The target was the tail fiber assembly protein from Escherichia, with the sequence: PITEAEKLFRIREAEETKNSLMQVASEHIAPLQDAVDLEIATEEENSLLEAWKKYRVLLNRVDTSTA

The starting binder was a nanobody, numbered here sequentially along its chain: EVQLVESGGGLVQPGGSLRLSCAASGRILSFHTSAWFRQAPGQEREFVAGIGPLDDETLYADSVRGRFTNSRDNSKNTLYLQMNSLRAEDTAVYYCAAVLVVPEDRIRDENYYDYWGQGTLVTVSS

Predicted structure:
């Protein structure tokens, strides 16, 4: 059986991973959104933007309280 | 950085089964799109099966649908490919691949995947 300290470490690790990936997603989204807003986005940039936005939505829903 | 190591390949008779494993380290695989590709001698590498991040949907190449089952065990950070009803044309080196994000219509495109294992050989021969 895992200890309470081990559970808390796993929860913190999952939260840090989620937070890190939320930042990564936001960093990828920003320039793609700028390209779309300026109406100079390529077809590939539009597809990537949609994919990163979906990823960020799904990632935001992850519940890290149970590790 | 994700490190991927495939295992489970071998020699099997037509109609047989094998289970391939892809163990990941360095990053949690459930946050990635993960896929199997295969390459037969003299052929281009082709998509076999993929599974999206955070337990999203699984996709299969038409040639393996119904015979292969792709799954991910998040507790072991491992991707599995259960291959049943094997045929000679399934003979290939099988590669595990991963990427954080890929457009849905590009999941089958090997050029979108950032991380690759070294492959495991599956030979289907009588």
């Amino acid at each position: 059986p895992i200890t309470e300290a081990e559970k808390l470490f796993r929860i913190r690790e999952a939260e840090e991973t989620k937070n890190s990936l939320m930042q990564v997603a936001s960093e990828h989204i920003a320039p793609l959104q700028d390209a779309v807003d300026l109406e100079i986005a390529t077809e590939e940039e539009n597809s990537l933007l949609e994919a990163w936005k979906k990823y960020r939505v799904l990632l935001n829903r992850v519940d890290t309280s149970t590790a | 950085e994700v490190q991927l190591v495939e295992s489970g390949g071998g020699l099997v008779q037509p109609g047989g089964s094998l289970r391939l494993s892809c163990a990941a380290s360095g990053r949690i695989l459930s946050f990635h799109t993960s896929a199997w590709f295969r390459q037969a001698p003299g052929q281009e590498r082709e998509f076999v099966a993929g599974i999206g991040p955070l337990d999203d949907e699984t996709l299969y190449a038409d040639s393996v649908r119904g015979r292969f089952t792709n799954s991910r065990d998040n507790s072991k950070n491992t991707l599995y490919l259960q291959m049943n009803s094997l045929r000679a044309e399934d003979t290939a080196v099988y590669y595990c691949a991963a990427v954080l994000v890929v457009p849905e219509d590009r999941i089958r495109d090997e050029n979108y995947y950032d991380y690759w294992g070294q492959g495991t050989l599956v030979t289907v021969s009588s």

Every structure and every effect on binding described here was computed, not measured in an experiment.

## Trial 1: Leu100 and Pro103

Two substitutions in the binder's CDR3, Leu100 to Trp and Pro103 to Phe, were together predicted to be very harmful. In the starting design, Leu100 lay against target Leu21, Trp52 and Tyr55, while Pro103 rested on target Ser47 and Leu48. The variant could not be placed reliably on the target. The larger aromatic side chains may not have fitted against these helical surfaces, although neither could be blamed individually. The starting design remained the template, the best design so far and the basis for the next trial.

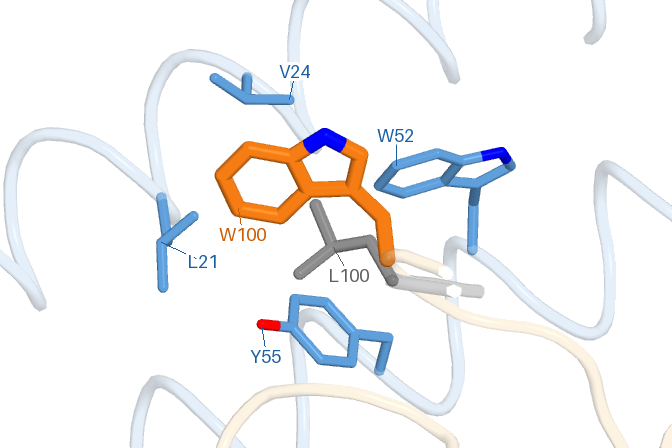
Leu100 to Trp, with the variant laid onto the template's pose, showing the old side chain in gray, the new one in orange, and target Leu21, Val24, Trp52 and Tyr55 in blue. The close-ups each come from a single predicted structure, whose polar contacts are dashed; the discussion ignores those that don't recur across predictions.

## Trial 2: Phe31

Changing Phe31 to Tyr in CDR1 gave a higher predicted affinity. Like the phenylalanine, the tyrosine packed against target Thr17, Leu21 and Leu59 and formed a backbone hydrogen bond with target Tyr55. Elsewhere, binder Leu54 exchanged a contact with target Val62 for one with Tyr55, and binder Leu100 lost its contact with that tyrosine. The added hydroxyl made no identified bond, so the gain may have reflected a subtle adjustment of the packing. Tyr31 was carried forward.

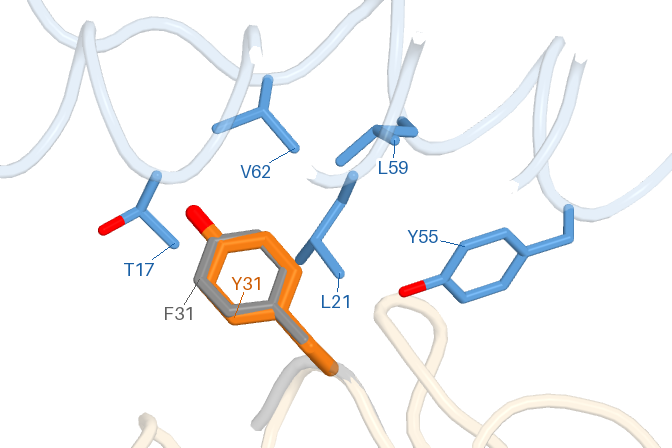
Phe31 to Tyr, with target Thr17, Leu21, Tyr55, Leu59 and Val62.

## Trial 3: Leu54 and Val102

Predicted affinity was far lower when Leu54 to Pro in CDR2 was combined with Val102 to Phe in CDR3. Leu54 had covered a hydrophobic patch formed by target Tyr55, Leu58 and Leu59, whereas Val102 had only grazed target Ala51. No dependable binding geometry emerged for the variant. Proline has less reach than leucine and restricts the backbone, which could have undone the CDR2 packing, but the bulky phenylalanine might also have contributed. Neither substitution was kept.

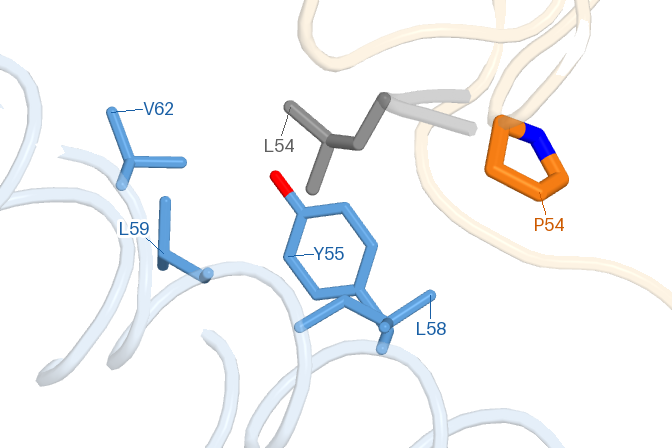
Leu54 to Pro, beside target Tyr55, Leu58, Leu59 and Val62.

## Trial 4: Leu54 and Pro103

The pairing of Leu54 to Ile in CDR2 with Pro103 to Gly in CDR3 was predicted to be strongly harmful. The leucine had sat against target Tyr55, Leu58 and Leu59, and the proline against target Ser47 and Leu48, but the variant's position was too uncertain to assign new contacts. Isoleucine branches closer to the backbone than leucine, and glycine replaces a rigid, nonpolar ring with a flexible link. Either change could have spoiled the fit, and the template was left as it was.

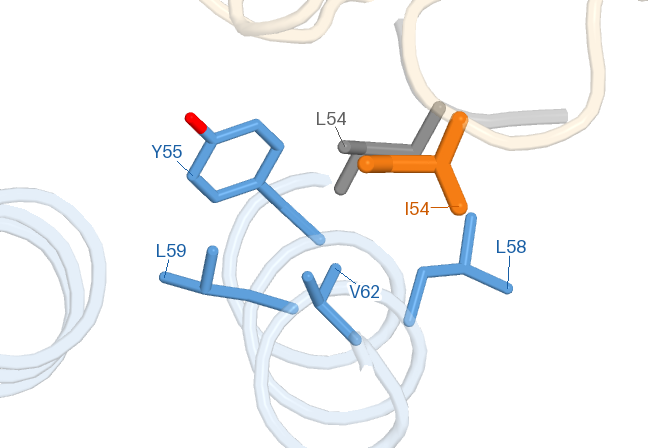
Leu54 to Ile, superimposed on the template's pose, with target Tyr55, Leu58, Leu59 and Val62.

## Trial 5: Pro53

Pro53 to Ala, in CDR2, was predicted to be helpful. Both residues packed against target Tyr55, so the contacts alone did not explain the gain. One possibility is that a methyl group was enough to meet the tyrosine, while removal of the proline ring let the loop settle more comfortably. Ala53 joined Tyr31 in the template.

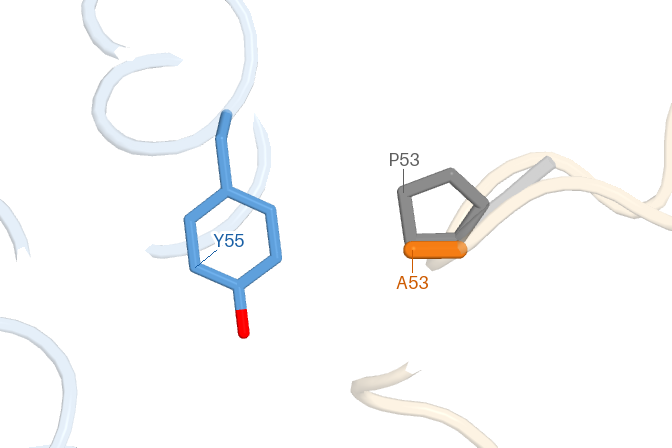
Pro53 to Ala, next to target Tyr55.

## Trial 6: Val101 and Asp105

With Val101 to Trp and Asp105 to Ser, both in CDR3, predicted affinity was much lower. Val101 had nestled among target Ala51, Trp52 and Tyr55, while Asp105 had made no consistent contact with the target. The variant had no well-defined placement. Crowding by a large indole at a site suited to valine was a plausible cause, though an effect of the serine on the loop could not be excluded. Both substitutions were discarded.

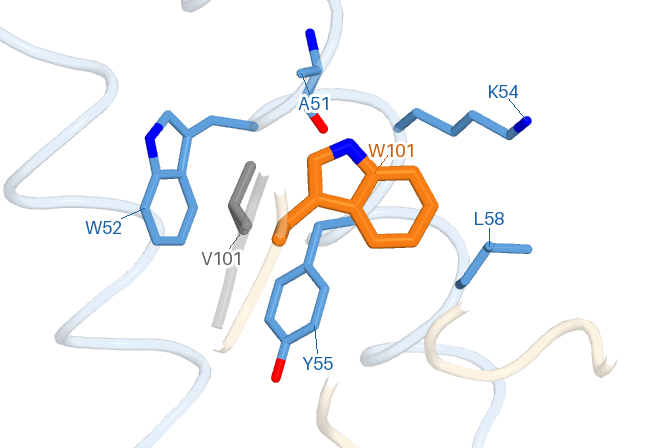
Val101 to Trp, among target Ala51, Trp52, Lys54, Tyr55 and Leu58.

## Trial 7: Leu100

The single CDR3 substitution Leu100 to Phe lowered predicted affinity. In the model of the current template, the leucine touched target Leu21, Trp52 and Tyr55, but the phenylalanine retained only Leu21. Its flat, rigid ring apparently could not meet the target's aromatic residues as the branched aliphatic chain had. Leu100 was retained.

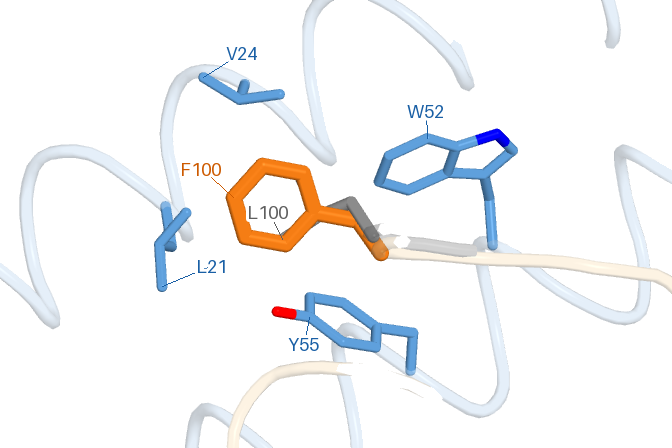
Leu100 to Phe, with target Leu21, Val24, Trp52 and Tyr55.

## Trial 8: Val101

Lengthening Val101 to Leu in CDR3 was predicted to be harmful. The leucine reached the same target residues as the valine, namely Ala51, Trp52 and Tyr55. The difference therefore probably lay in the quality of the fit, with the compact, beta-branched valine better matched to the helix surface or to the shape of its own loop. The template kept Val101.

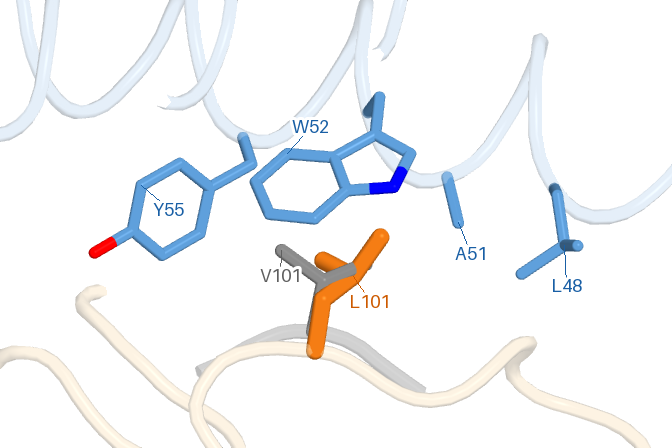
Val101 to Leu, alongside target Leu48, Ala51, Trp52 and Tyr55.

## Trial 9: Val101

At the same position, Val101 to Pro gave a far lower predicted affinity. The proline stayed against target Trp52 and Tyr55 but lost the valine's contact with Ala51. A salt bridge appeared between binder Asp55 and target Lys54, yet did not compensate. Because proline removes a backbone amide hydrogen and limits backbone rotation, it may have distorted CDR3 as well as reducing its packing. It was not carried forward.

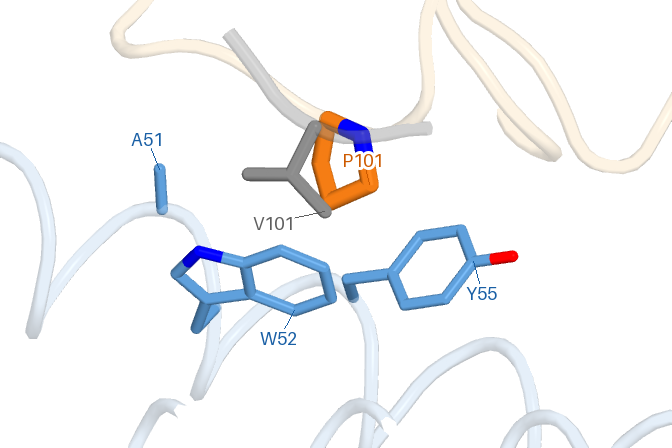
Val101 to Pro, with target Ala51, Trp52 and Tyr55.

## Trial 10: Tyr31 and Leu54

Tyr31 to Asp in CDR1, made together with Leu54 to Val in CDR2, was predicted to be severely harmful. Tyr31 had covered target Thr17, Leu21 and Leu59, and Leu54 the adjoining target surface of Tyr55, Leu58 and Leu59. The modelling found no convincing arrangement for the new complex. Putting a carboxylate on a largely nonpolar patch and shortening a nearby hydrophobic side chain could both have been costly, and their effects could not be separated. The template was unchanged.

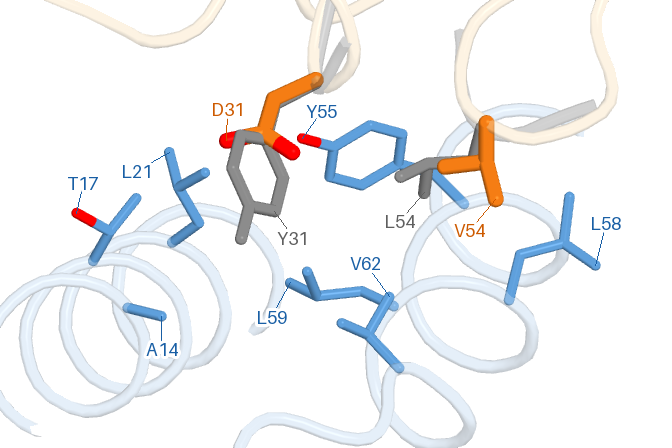
Tyr31 to Asp and Leu54 to Val, overlaid on the template's pose, with target residues including Thr17, Leu21, Tyr55, Leu58 and Leu59.

## Trial 11: Asp55

Predicted affinity was essentially unchanged by Asp55 to Gln in CDR2. The aspartate had made only marginal contact with target Lys54, and the glutamine leaned on target Leu58 instead. A weak charge interaction may have been traded for packing of similar value. With no clear advantage to the substitution, Asp55 stayed in the template.

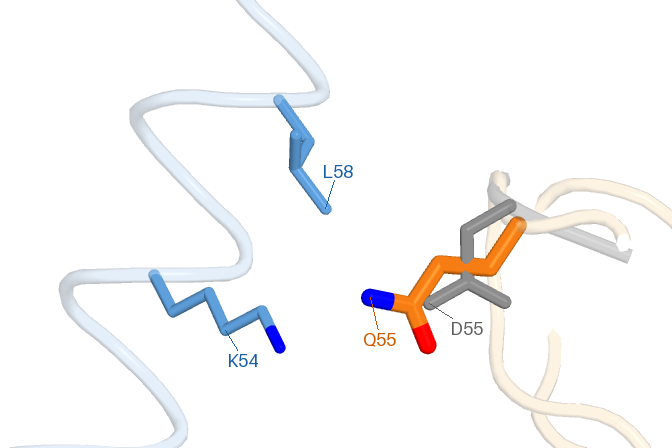
Asp55 to Gln, near target Lys54 and Leu58.

## Trial 12: Ala53

Changing Ala53 to Lys in CDR2 resulted in a lower predicted affinity. The lysine still lay against target Tyr55, so no lost contact accounted for the result. A long, charged side chain may have been harder to accommodate than a methyl group, particularly with the positively charged target Lys54 adjacent to that tyrosine. Ala53 was kept.

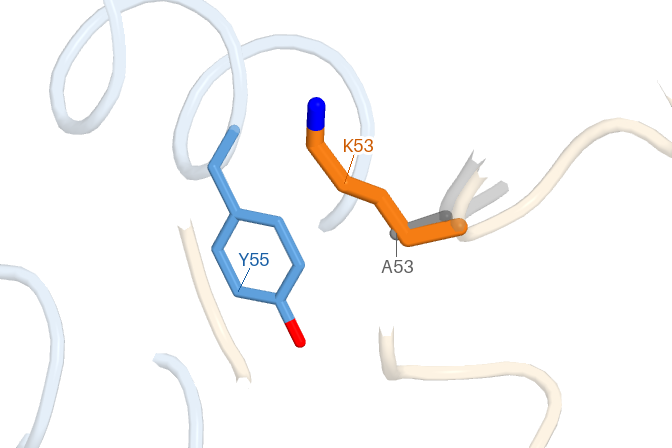
Ala53 to Lys, beside target Tyr55.

## Trial 13: Ile28

In CDR1, Ile28 to Leu was predicted to be harmless but of no clear benefit. The isoleucine had just brushed target Thr17, and the leucine had no lasting contact with the target. Binder Asp55 meanwhile gained a salt bridge to target Lys54 and packing against target Leu58. The neutral result suggested that neither isomer contributed much at this peripheral position, and the substitution was not adopted.

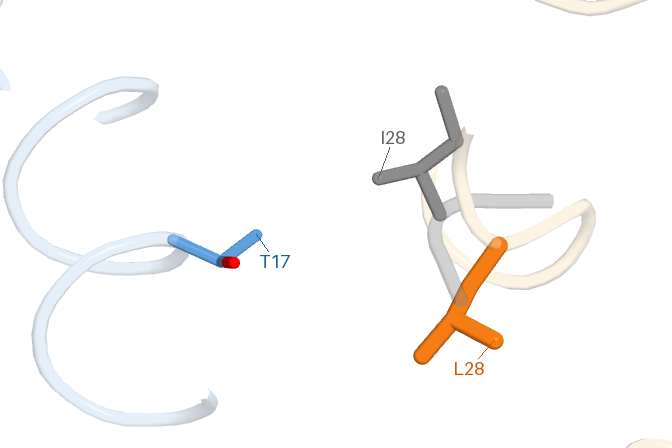
Ile28 to Leu, with target Thr17.

## Trial 14: Leu100

Leu100 to Arg, in CDR3, was predicted to be harmful. The arginine preserved the leucine's contacts with target Leu21, Trp52 and Tyr55, and binder Asp55 again gained a salt bridge to target Lys54 and contact with Leu58. Arginine can pack through its aliphatic stem, but holding its charged end near this hydrophobic surface may have carried a desolvation cost. The template kept its leucine.

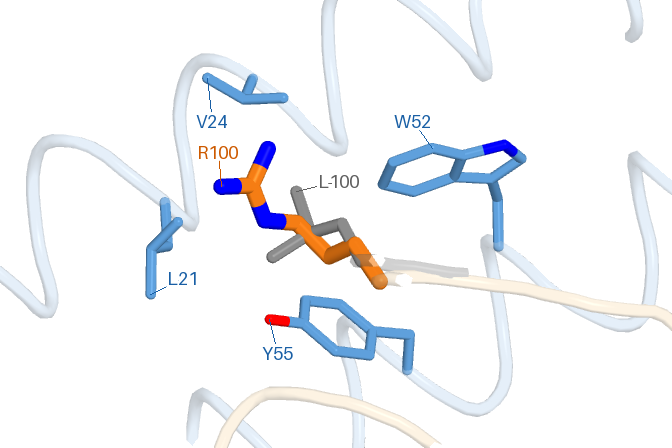
Leu100 to Arg, among target Leu21, Val24, Trp52 and Tyr55.

## Trial 15: Ile28 and Gly52

Predicted affinity was higher after Ile28 to Pro in CDR1 and Gly52 to Ser in CDR2. The proline, like the isoleucine, only skimmed target Thr17, and binder position 52 made no persistent target contact before or after. The new interactions arose nearby: binder Arg27 formed a hydrogen bond to target Ser20 and packed against target Leu21, while binder Asp55 formed a salt bridge with target Lys54. Both substitutions restrict backbone freedom and may have held their loops in more favorable conformations, although neither could be credited alone. The pair entered the template.

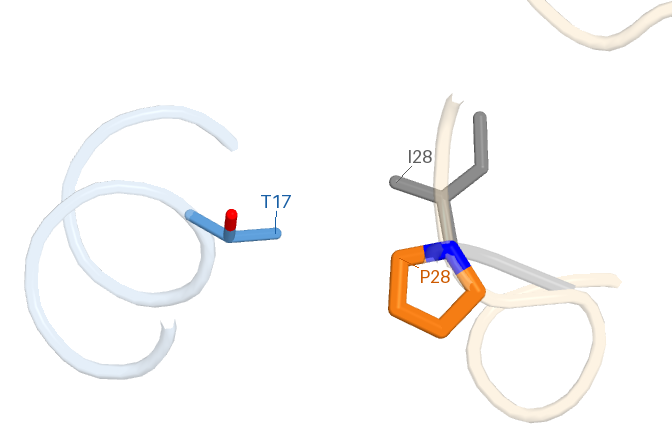
Ile28 to Pro, near target Thr17.

## Trial 16: Tyr31

On its own, Tyr31 to His in CDR1 made predicted affinity much lower. The tyrosine had rested on target Thr17, Leu21 and Leu59, with a backbone hydrogen bond to target Tyr55, whereas the histidine variant could not be positioned with any certainty. Since phenylalanine had also supported the interface, this site appeared to need a large, mostly hydrophobic ring, for which the smaller and more polar imidazole was a poor replacement. Tyr31 was retained.

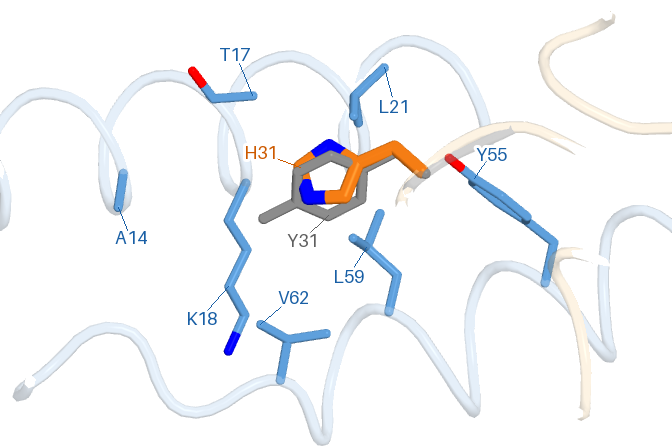
Tyr31 to His, laid onto the template's pose, with target residues including Thr17, Leu21, Tyr55 and Leu59.

## Trial 17: Tyr112

Tyr112 to Gln, in CDR3, left predicted affinity about the same. The tyrosine's hydrogen bond to target Glu44 was lost and the glutamine found no stable partner on the target, while binder Pro103 gained contact with target Ala51. Either the hydrogen bond was worth little or the added packing offset its loss. The substitution was not taken up.

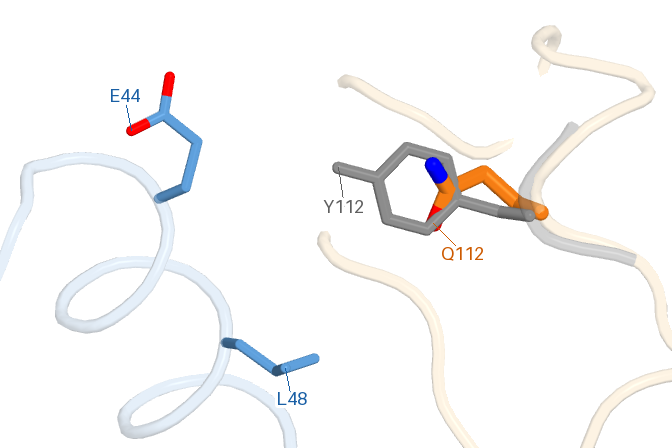
Tyr112 to Gln, with target Glu44 and Leu48.

## The resulting design and the target's preferences

The best design was that of trial 15, which differed from the start by Ile28 to Pro, Phe31 to Tyr, Gly52 to Ser and Pro53 to Ala. Its predicted affinity was far higher than that of the starting nanobody, and its interface was modelled with confidence.

Its sequence was: EVQLVESGGGLVQPGGSLRLSCAASGRPLSYHTSAWFRQAPGQEREFVAGISALDDETLYADSVRGRFTNSRDNSKNTLYLQMNSLRAEDTAVYYCAAVLVVPEDRIRDENYYDYWGQGTLVTVSS

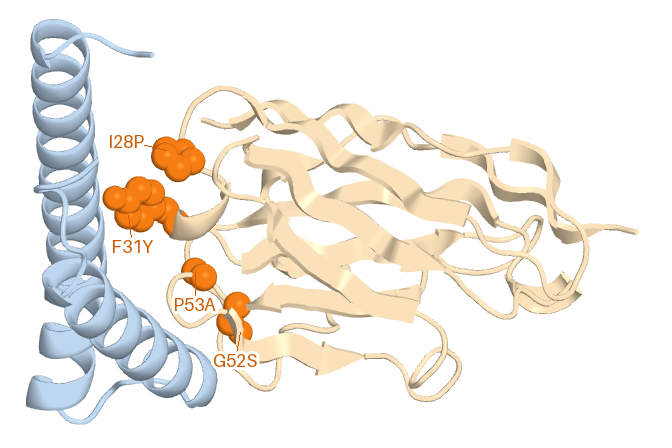
The whole final complex, with the target in pale blue, the binder in pale orange and the side chains that differ from the start as orange spheres.

The predictions favored a binder that closely fitted the largely hydrophobic helical surface around target Leu21, Trp52, Tyr55, Leu58 and Leu59. On the binder, this meant a large aromatic ring at position 31, preferably tyrosine, a small alanine at 53, an aliphatic leucine at 100 and a compact valine at 101. Binder Leu54 and Pro103 extended the nonpolar contact and seemed worth preserving, although they were only ever changed alongside another residue.

Polar contacts surrounded this core, with binder Arg27 bonding to target Ser20, binder Asp55 and Glu104 pairing with target Lys54, and binder Tyr112 reaching target Glu44. This rim appeared more forgiving, since binder positions 55 and 112 each tolerated glutamine. Within the core, the predictions argued against extra bulk at 100 or 101, long positively charged side chains at 53 or 100, proline at 101 and a smaller polar residue at 31. They favored keeping the hydrophobic packing intact and making modest changes in the loops that present it, such as Ala53 and the combination of Pro28 with Ser52.